User: Which surface of the target, a segment of the enterobacterial response regulator KdpE, does this nanobody cover?

Target: MINVLIIEDEHAIRRFLRTALEADGMRVFEAETLQRGLIEAATRKPDLAILDLGLPDGDGIDFIRDLRQWSQMPIIVLSARSEEHDKIAAWMRRR

Starting nanobody: DVQLQASGGGSVQAGGSLRLSCVASQNISRMIILGWYRQVPGSQRERVALIMDGATYYAGSVEGRFTISRDNAKNSIYLQMNNLKPEDSAVYYCRALGLGDYWGQGTQVTVSS

Modelled complex:
Amino acid sequence: MINVLIIEDEHAIRRFLRTALEADGMRVFEAETLQRGLIEAATRKPDLAILDLGLPDGDGIDFIRDLRQWSQMPIIVLSARSEEHDKIAAWMRRR
Amino acid sequence: DVQLQASGGGSVQAGGSLRLSCVASQNISRMIILGWYRQVPGSQRERVALIMDGATYYAGSVEGRFTISRDNAKNSIYLQMNNLKPEDSAVYYCRALGLGDYWGQGTQVTVSS
């Protein structure tokens, strides 16, 4: 069973993603802040994280750096702006 | 709204190969899930293969025989199917999940014994 962590503060986006992922037989965990997201990543050890960069409690880049100190778990960056997404994706590939 | 067009299906003898293609009308580089699913009439749709970021996942029944891939420059998703078996016969659907959930209309694969 694939376990997914959604790190997103907007209820509508979390509900949409949870519904779509659970319909595909995945188990979903949610976090509304970067800090909660780091805790859930460490305790639940999901197979994948979906990370919204627009969270209120910090910079998503710092979350990625903190996670990469101890995990190589895939992270999909969720952004409405494709240029920002592409820059972040390229940055992560250089790591 | 993203349109997905699947193609590449057909009839093949057991042991043969087919390559499915799925072309998206818009950029797929930001999608959470790119995948292939299949359905036999009267059964539930079965997940065959996924790409999630750089990781791939396969159903146990196809692992080692099928390969999912993507070409972001062509907005395309592929499924290479080798060593095909009659039980692989189905309609195959591609999927792209992002901030919307988009499905192709399907392509028929028929494997004769």
């Amino acid at each position: 069973m694939i376990n997914v962590l959604i790190i997103e503060d907007e209820h509508a986006i979390r509900r949409f993603l949870r519904t779509a992922l659970e319909a595909d037989g995945m188990r979903v965990f949610e976090a509304e802040t970067l800090q909660r997201g780091l805790i859930e990543a460490a305790t639940r050890k999901p197979d994948l994280a979906i990370l919204d960069l627009g969270l209120p409690d910090g910079d998503g880049i710092d979350f990625i750096r903190d996670l990469r100190q101890w995990s190589q778990m895939p992270i999909i960056v969720l952004s409405a702006r494709s240029e920002e997404h592409d820059k972040i994706a390229a940055w992560m590939r250089r790591r | 709204d993203v349109q997905l067009q699947a193609s590449g299906g057909g009839s093949v003898q057991a042991g043969g190969s087919l390559r499915l293609s799925c072309v998206a009308s818009q950029n797929i580089s930001r999608m959470i899930i790119l995948g292939w699913y299949r359905q036999v009439p009267g059964s539930q749709r079965e997940r065959v293969a996924l790409i999630m970021d750089g990781a791939t996942y396969y159903a146990g029944s196809v692992e080692g025989r099928f390969t999912i891939s993507r070409d972001n420059a062509k907005n395309s998703i592929y499924l290479q199917m080798n060593n095909l078996k009659p039980e692989d016969s189905a309609v195959y659907y591609c999927r792209a999940l992002g901030l919307g959930d988009y499905w192709g209309q399907g392509t028929q694969v028929t494997v004769s014994s």

Advisor: A mostly hydrophobic patch of helix and strand, flanked by the target's acidic Asp24 and a polar stretch from Ser79 to His85. Numbering runs sequentially along each chain, without an antibody scheme. Every structure and binding outcome here is computed, and none is measured.

User: Does valine in place of the nanobody's Leu97 enhance affinity over the starting design?

Advisor: No, predicted affinity is greatly diminished. In CDR3, Leu97 rests against the target's Phe16 and Ala20, whereas the variant has no reliable placement. Valine may be too short to reach that helix.

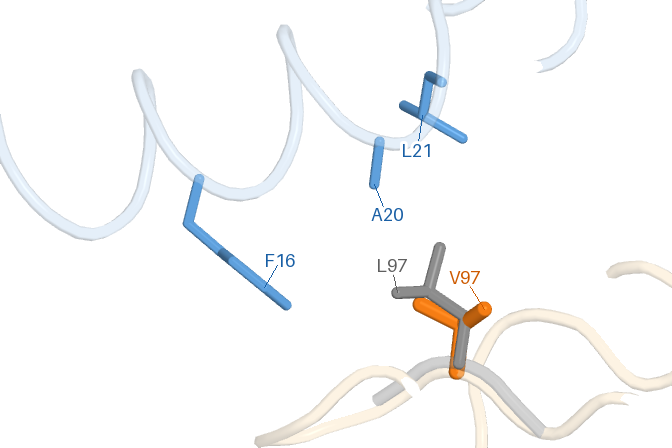
Valine replacing Leu97 near Phe16, Ala20 and Leu21, overlaid on the earlier pose, with the old side chain gray, the new orange and target residues blue. Dashes in these pictures mark polar contacts in a single prediction; only those that persist from model to model count as bonds in the text.

User: With isoleucine in place of Asp101, does the nanobody hold on more tightly?

Advisor: Seemingly not; its predicted grip loosens sharply. This CDR3 aspartate lies against the target's Phe16, and the variant's position is uncertain. A hydrophobic replacement looks suitable, so that contact doesn't explain the loss.

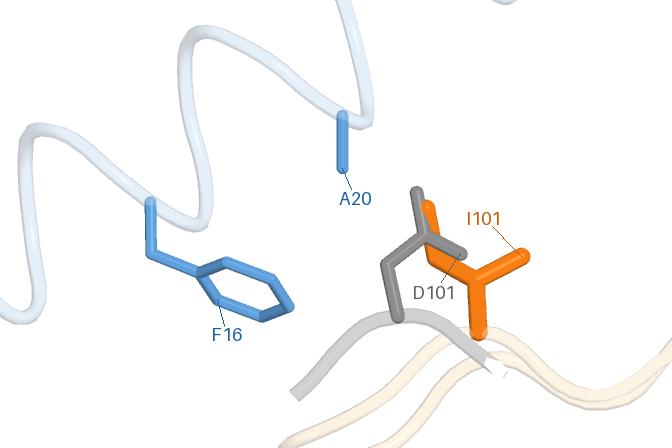
Isoleucine replacing Asp101, with the target's Phe16 and Ala20.

User: What happens with serine in place of Ala55 and tryptophan in place of Tyr57?

Advisor: Predicted binding gets much weaker. In CDR2, Ala55 grazes the target's Pro74 and Tyr57 leans on its Ile2. No dependable arrangement emerges afterward, and neither edit can be singled out.

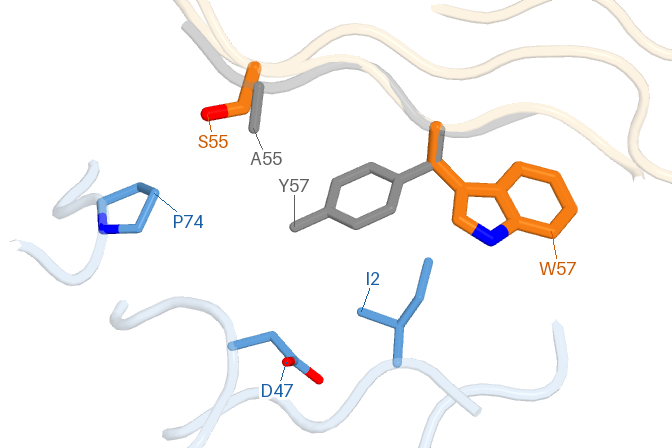
Serine replacing Ala55 and tryptophan replacing Tyr57, overlaid on the earlier pose near Ile2, Asp47 and Pro74.

User: Which way does affinity shift with leucine in place of Ala55 and tryptophan in place of Leu97?

Advisor: Downward; predicted affinity drops steeply. The variant cannot be placed with confidence, leaving the old contacts with the target's Pro74, Phe16 and Ala20 in doubt. Tryptophan may crowd the helix, though either edit could be responsible.

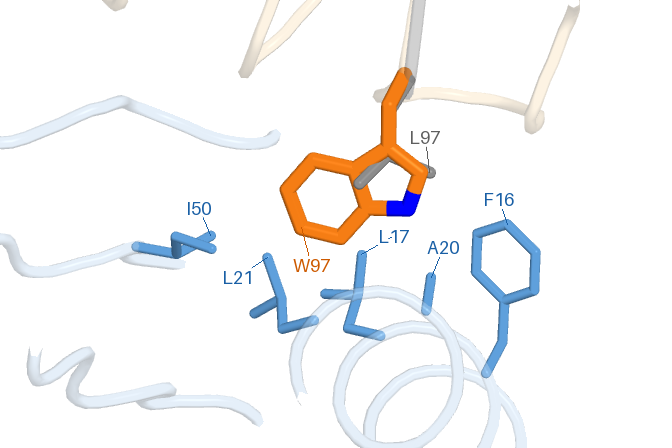
Tryptophan replacing Leu97, overlaid on the earlier pose near Phe16, Leu17, Ala20, Leu21 and Ile50.

User: What is the net effect of valine in place of Ile33?

Advisor: A large net loss in predicted binding. Ile33 in CDR1 only brushes the target's Leu21, Asp24 and Met26, yet valine leaves the binding mode unresolved. Perhaps the larger side chain supports the loop.

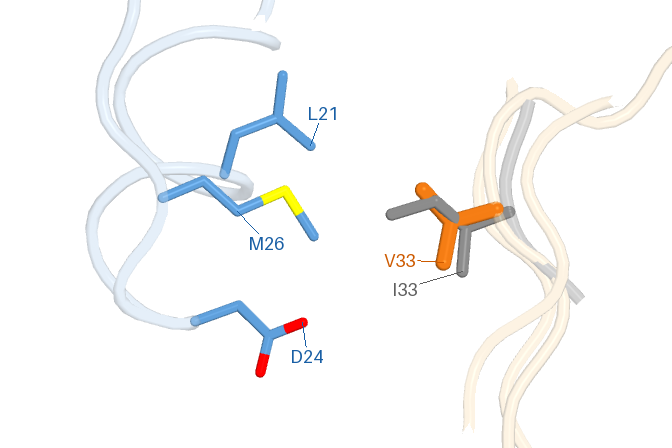
Valine replacing Ile33, with the target's Leu21, Asp24 and Met26.

User: Does glutamine in place of Leu99 hurt binding?

Advisor: Yes, it hurts predicted binding badly. Leu99 in CDR3 meets the target's Leu78, while the variant finds no convincing fit. A polar amide probably suits that oily spot poorly.

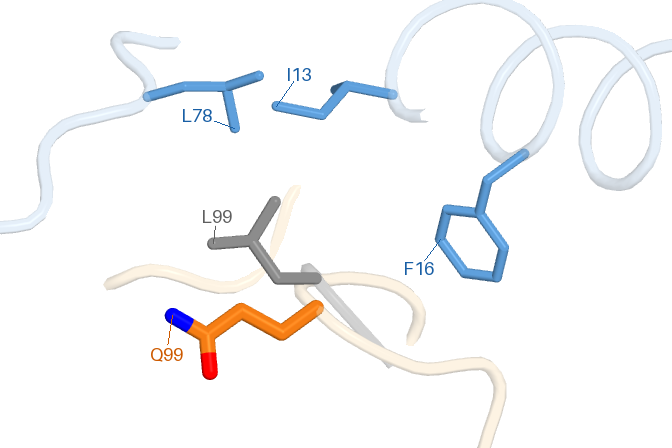
Glutamine replacing Leu99, with the target's Ile13, Phe16 and Leu78.

User: Is affinity enhanced by glutamine in place of Arg30 and tyrosine in place of Gly100?

Advisor: No, predicted affinity is diminished. Arg30 in CDR1 hydrogen-bonds to the target's Ser79 backbone and lies along Ala80, Ser82 and His85; glutamine keeps no lasting contact. In CDR3, tyrosine skims the target's Phe16 as glycine does. The nanobody's Ala55 settles onto Pro74, but its Leu99 leaves Leu78. This trial cannot separate the edits.

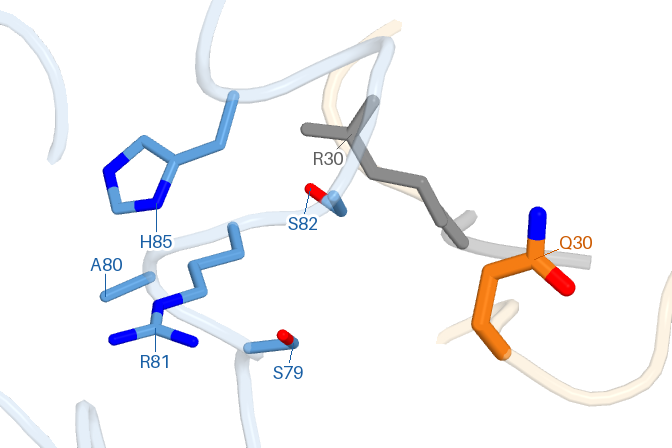
Glutamine replacing Arg30, with the target's Ser79, Ala80, Arg81, Ser82 and His85.

User: Does phenylalanine in place of Gly100 tighten the hold?

Advisor: Seemingly not; the predicted grip loosens greatly. Glycine's faint contact with the target's Phe16 gives way to an uncertain complex. CDR3 may need glycine's flexibility or small size here.

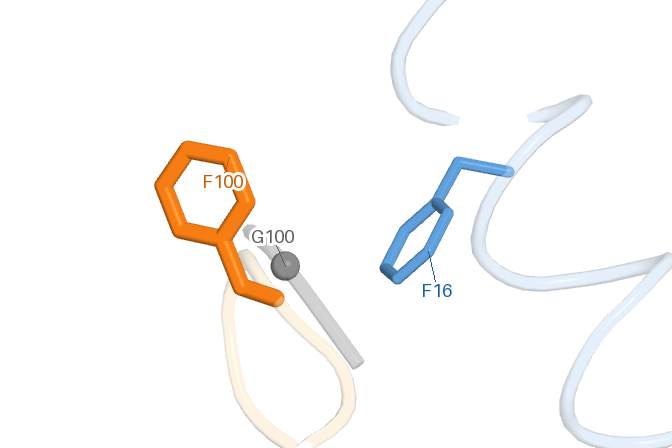
Phenylalanine replacing Gly100, with the target's Phe16.

User: What happens if we go with leucine in place of Ile33?

Advisor: Predicted binding improves, and this becomes the running best. Leucine still brushes the target's Asp24 and Met26 but no longer Leu21, so the contacts don't explain the gain. Keeping the bulk while moving the branch away from the backbone may suit CDR1.

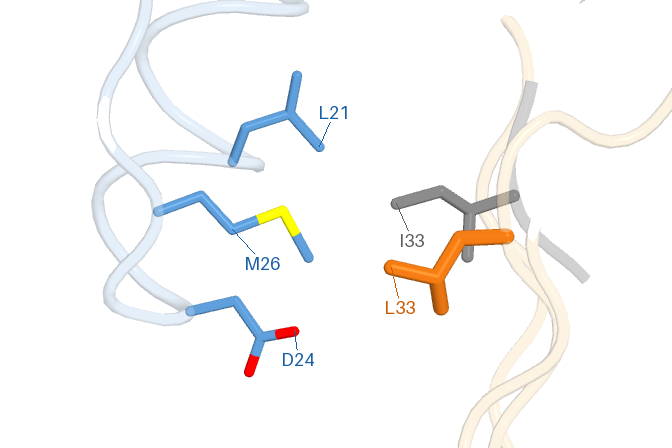
Leucine replacing Ile33, with the target's Leu21, Asp24 and Met26.

User: Predict the shift with valine in place of Leu99 and glutamate in place of Asp101.

Advisor: Downward; expected affinity falls a long way. The original residues touch the target's Leu78 and Phe16 respectively, but the variant has no trustworthy placement. Both edits preserve chemistry while altering length, so reach may matter at either position.

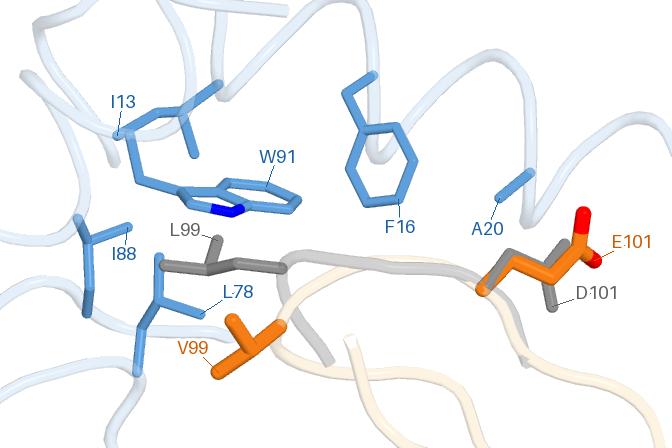
Valine replacing Leu99 and glutamate replacing Asp101, overlaid on the earlier pose near Ile13, Phe16, Ala20, Leu78, Ile88 and Trp91.

User: What is the net effect of valine in place of Ile32?

Advisor: No net effect is predicted, so the running best stands. In CDR1, Ile32 reaches the target's Leu17, Ile50, Ile76 and Leu78. Valine retains Ile50 and Ile76, which apparently suffices.

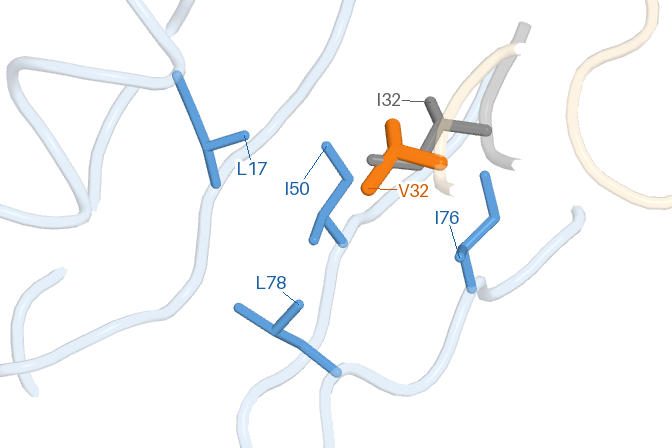
Valine replacing Ile32, with the target's Leu17, Ile50, Ile76 and Leu78.

User: Does threonine in place of Leu99 hurt?

Advisor: Yes, it hurts predicted binding. Threonine gives up the target's Leu78 and only grazes Phe16. The nanobody's Arg95 gains a hydrogen bond to the target's Ala20 backbone, but its Ile32 loses Leu17. Threonine seems too short and polar to stand in for leucine.

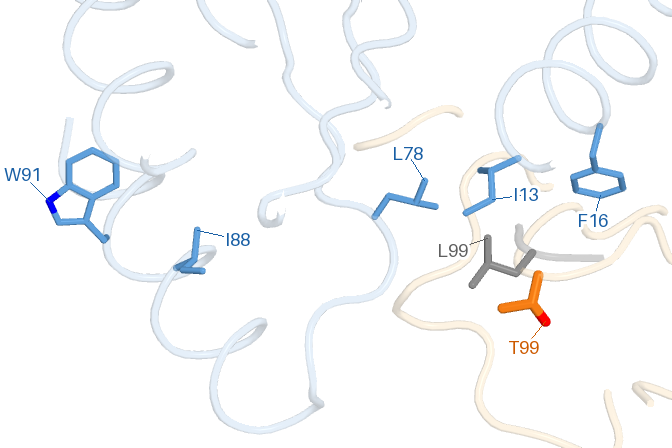
Threonine replacing Leu99, with the target's Ile13, Phe16, Leu78, Ile88 and Trp91.

User: Do valine in place of Ile32 and glycine in place of Asp53 enhance affinity over the running best?

Advisor: Yes, predicted affinity is enhanced, and both edits carry forward. Valine again keeps the target's Ile50 and Ile76. Asp53 in CDR2 presses against the target's Pro74 and Ile76, which glycine hardly meets. Since valine alone is neutral, glycine probably brings the gain, perhaps by removing a charge from a nonpolar surface.

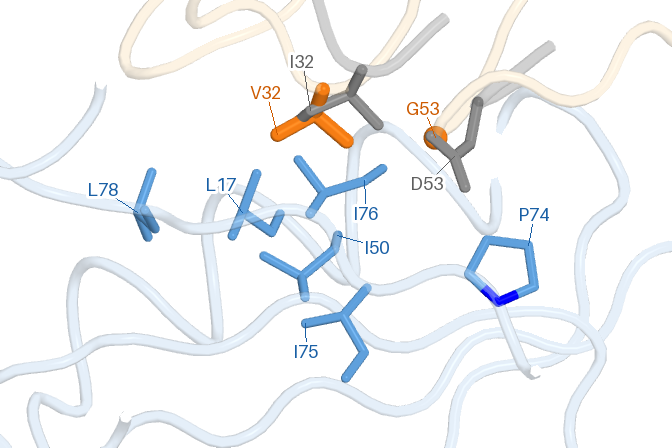
Valine replacing Ile32 and glycine replacing Asp53, with the target's Leu17, Ile50, Pro74, Ile75, Ile76 and Leu78.

User: Is the hold tighter with isoleucine in place of Leu33 and alanine in place of Leu99?

Advisor: Seemingly not; the predicted grip is far looser. Isoleucine sits more firmly on the target's Leu21 and Met26, but alanine trades Leu78 for a glancing touch on Phe16, and the nanobody's Arg30 loses Ser82. Reversing an earlier gain and shortening Leu99 could both contribute.

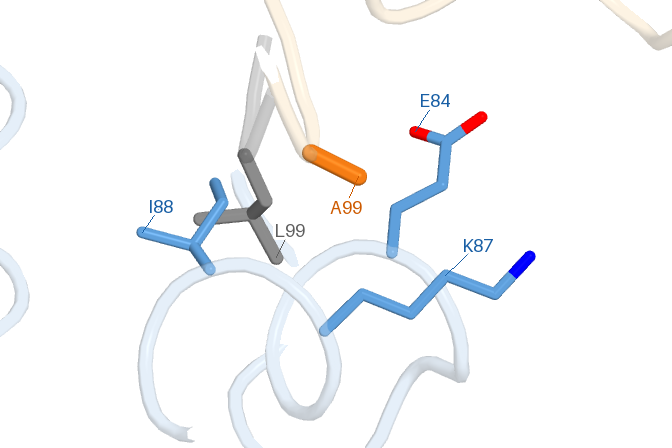
Alanine replacing Leu99, with the old binder overlaid on the new pose near Glu84, Lys87 and Ile88.

User: What happens with proline in place of Gly100?

Advisor: Predicted binding gets weaker. The light touch on the target's Phe16 disappears and the nanobody shifts, pulling its Arg30 off Ser82 and His85, and its Val32 off Ile76. Like the aromatic replacements, proline may deny CDR3 a shape that glycine allows.

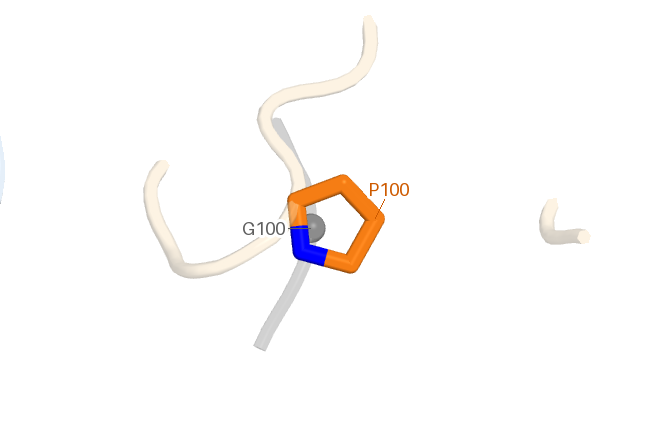
Proline replacing Gly100, with the old binder overlaid on the new pose and no target residue close enough to draw.

User: Which way does affinity go with isoleucine in place of Met31 and alanine in place of Val32?

Advisor: Downward; predicted affinity drops. The nanobody binds in a different arrangement, with CDR1 position 31 moving from the fringe of the target's Ile76 onto Asp24. Alanine loses the target's Ile50 and Ile76. It may be too small, though neither edit is tested alone.

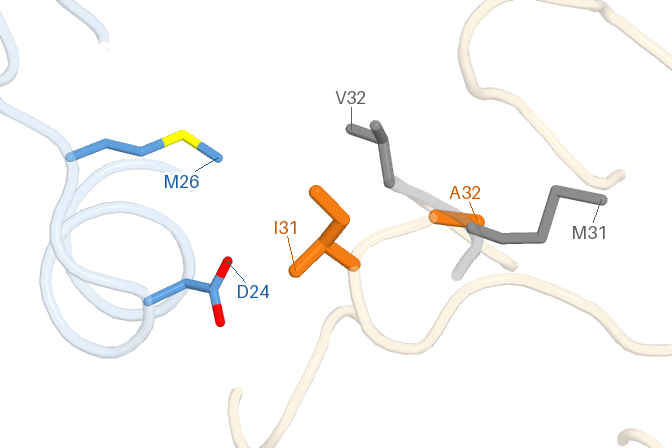
Isoleucine replacing Met31 and alanine replacing Val32, with the old binder overlaid on the new pose near Asp24 and Met26.

User: What is the net effect of leucine in place of Tyr57?

Advisor: A large net loss in predicted binding. Both side chains rest on the target's Ile2, so the contacts leave this unexplained. Tyrosine's particular shape may matter.

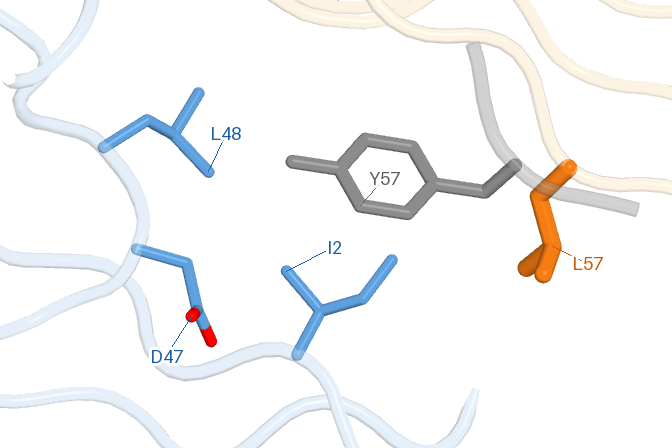
Leucine replacing Tyr57, with the target's Ile2, Asp47 and Leu48.

User: Does serine in place of Gly54 hurt binding?

Advisor: No, it helps in the prediction, giving a new running best. This CDR2 glycine has no persistent target contact, whereas serine brushes the target's Pro74, and the nanobody's Tyr57 now reaches Leu48. Serine may steady the loop.

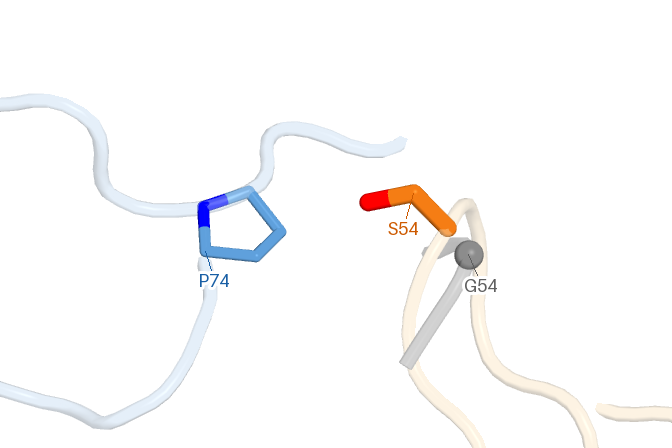
Serine replacing Gly54, with the target's Pro74.

User: Does glutamine in place of Arg30, by itself, enhance affinity?

Advisor: No, predicted affinity is comparable, and arginine stays. The hydrogen bond moves from the target's Ala80 backbone to that of Arg81, while contacts with Ser82 and His85 persist. The charge seems dispensable. That casts suspicion on Tyr100 in the earlier pairing, although the surrounding design differs.

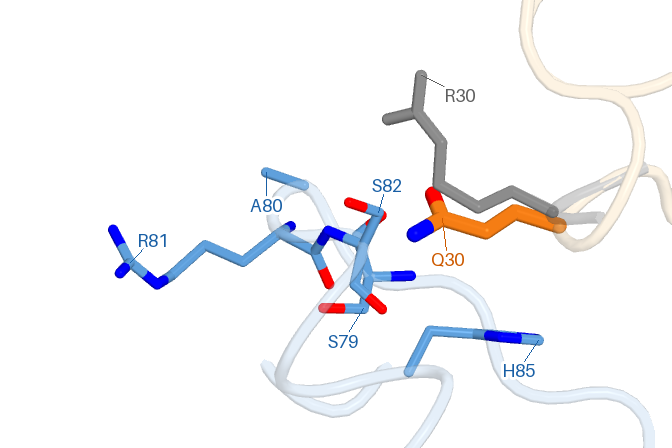
Glutamine replacing Arg30, with the target's Ser79, Ala80, Arg81, Ser82 and His85.

User: Which design is best overall?

Advisor: The one carrying Val32, Leu33, Gly53 and Ser54. Its modelled interface is confident, and its predicted binding is far better than the starting design's.

Final nanobody: DVQLQASGGGSVQAGGSLRLSCVASQNISRMVLLGWYRQVPGSQRERVALIMGSATYYAGSVEGRFTISRDNAKNSIYLQMNNLKPEDSAVYYCRALGLGDYWGQGTQVTVSS

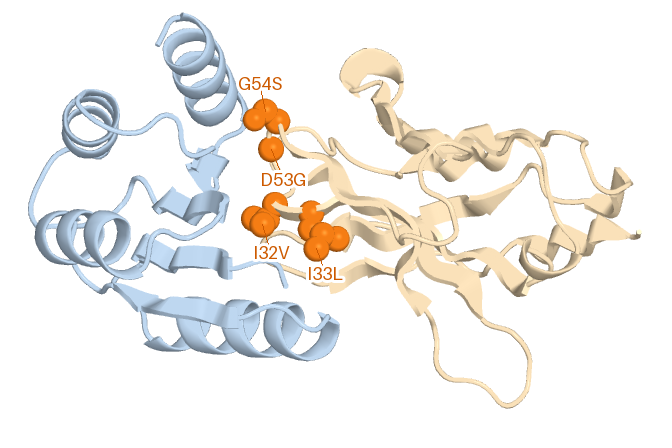
The whole final complex, with the target pale blue, the binder pale orange and side chains that differ from the start as orange spheres.

User: What does this target want from a binder?

Advisor: The predictions favor well-fitted hydrophobic side chains: Leu97 against the target's Phe16, Ala20 and Leu21, Leu99 against its Leu78, and valine or isoleucine at 32 against its Ile50 and Ile76. The nanobody's Met52 and Tyr57 cover the target's Ile2, Met26 and Leu48.

Polar contacts border this patch. The target's Asp24 forms salt bridges with the framework's Arg47 and CDR3's Arg95, and a hydrogen bond with the framework's Tyr37, though no trial edits these. A long hydrogen-bond donor at nanobody position 30, arginine or glutamine, suits the target's backbone around Ala80.

The predictions also favor Leu33, Gly53, Ser54, Gly100 and Asp101 in the nanobody. They argue against shorter or polar replacements for the CDR3 leucines, valine at 33, aspartate at 53, leucine at 57, and bulky or rigid residues at 100.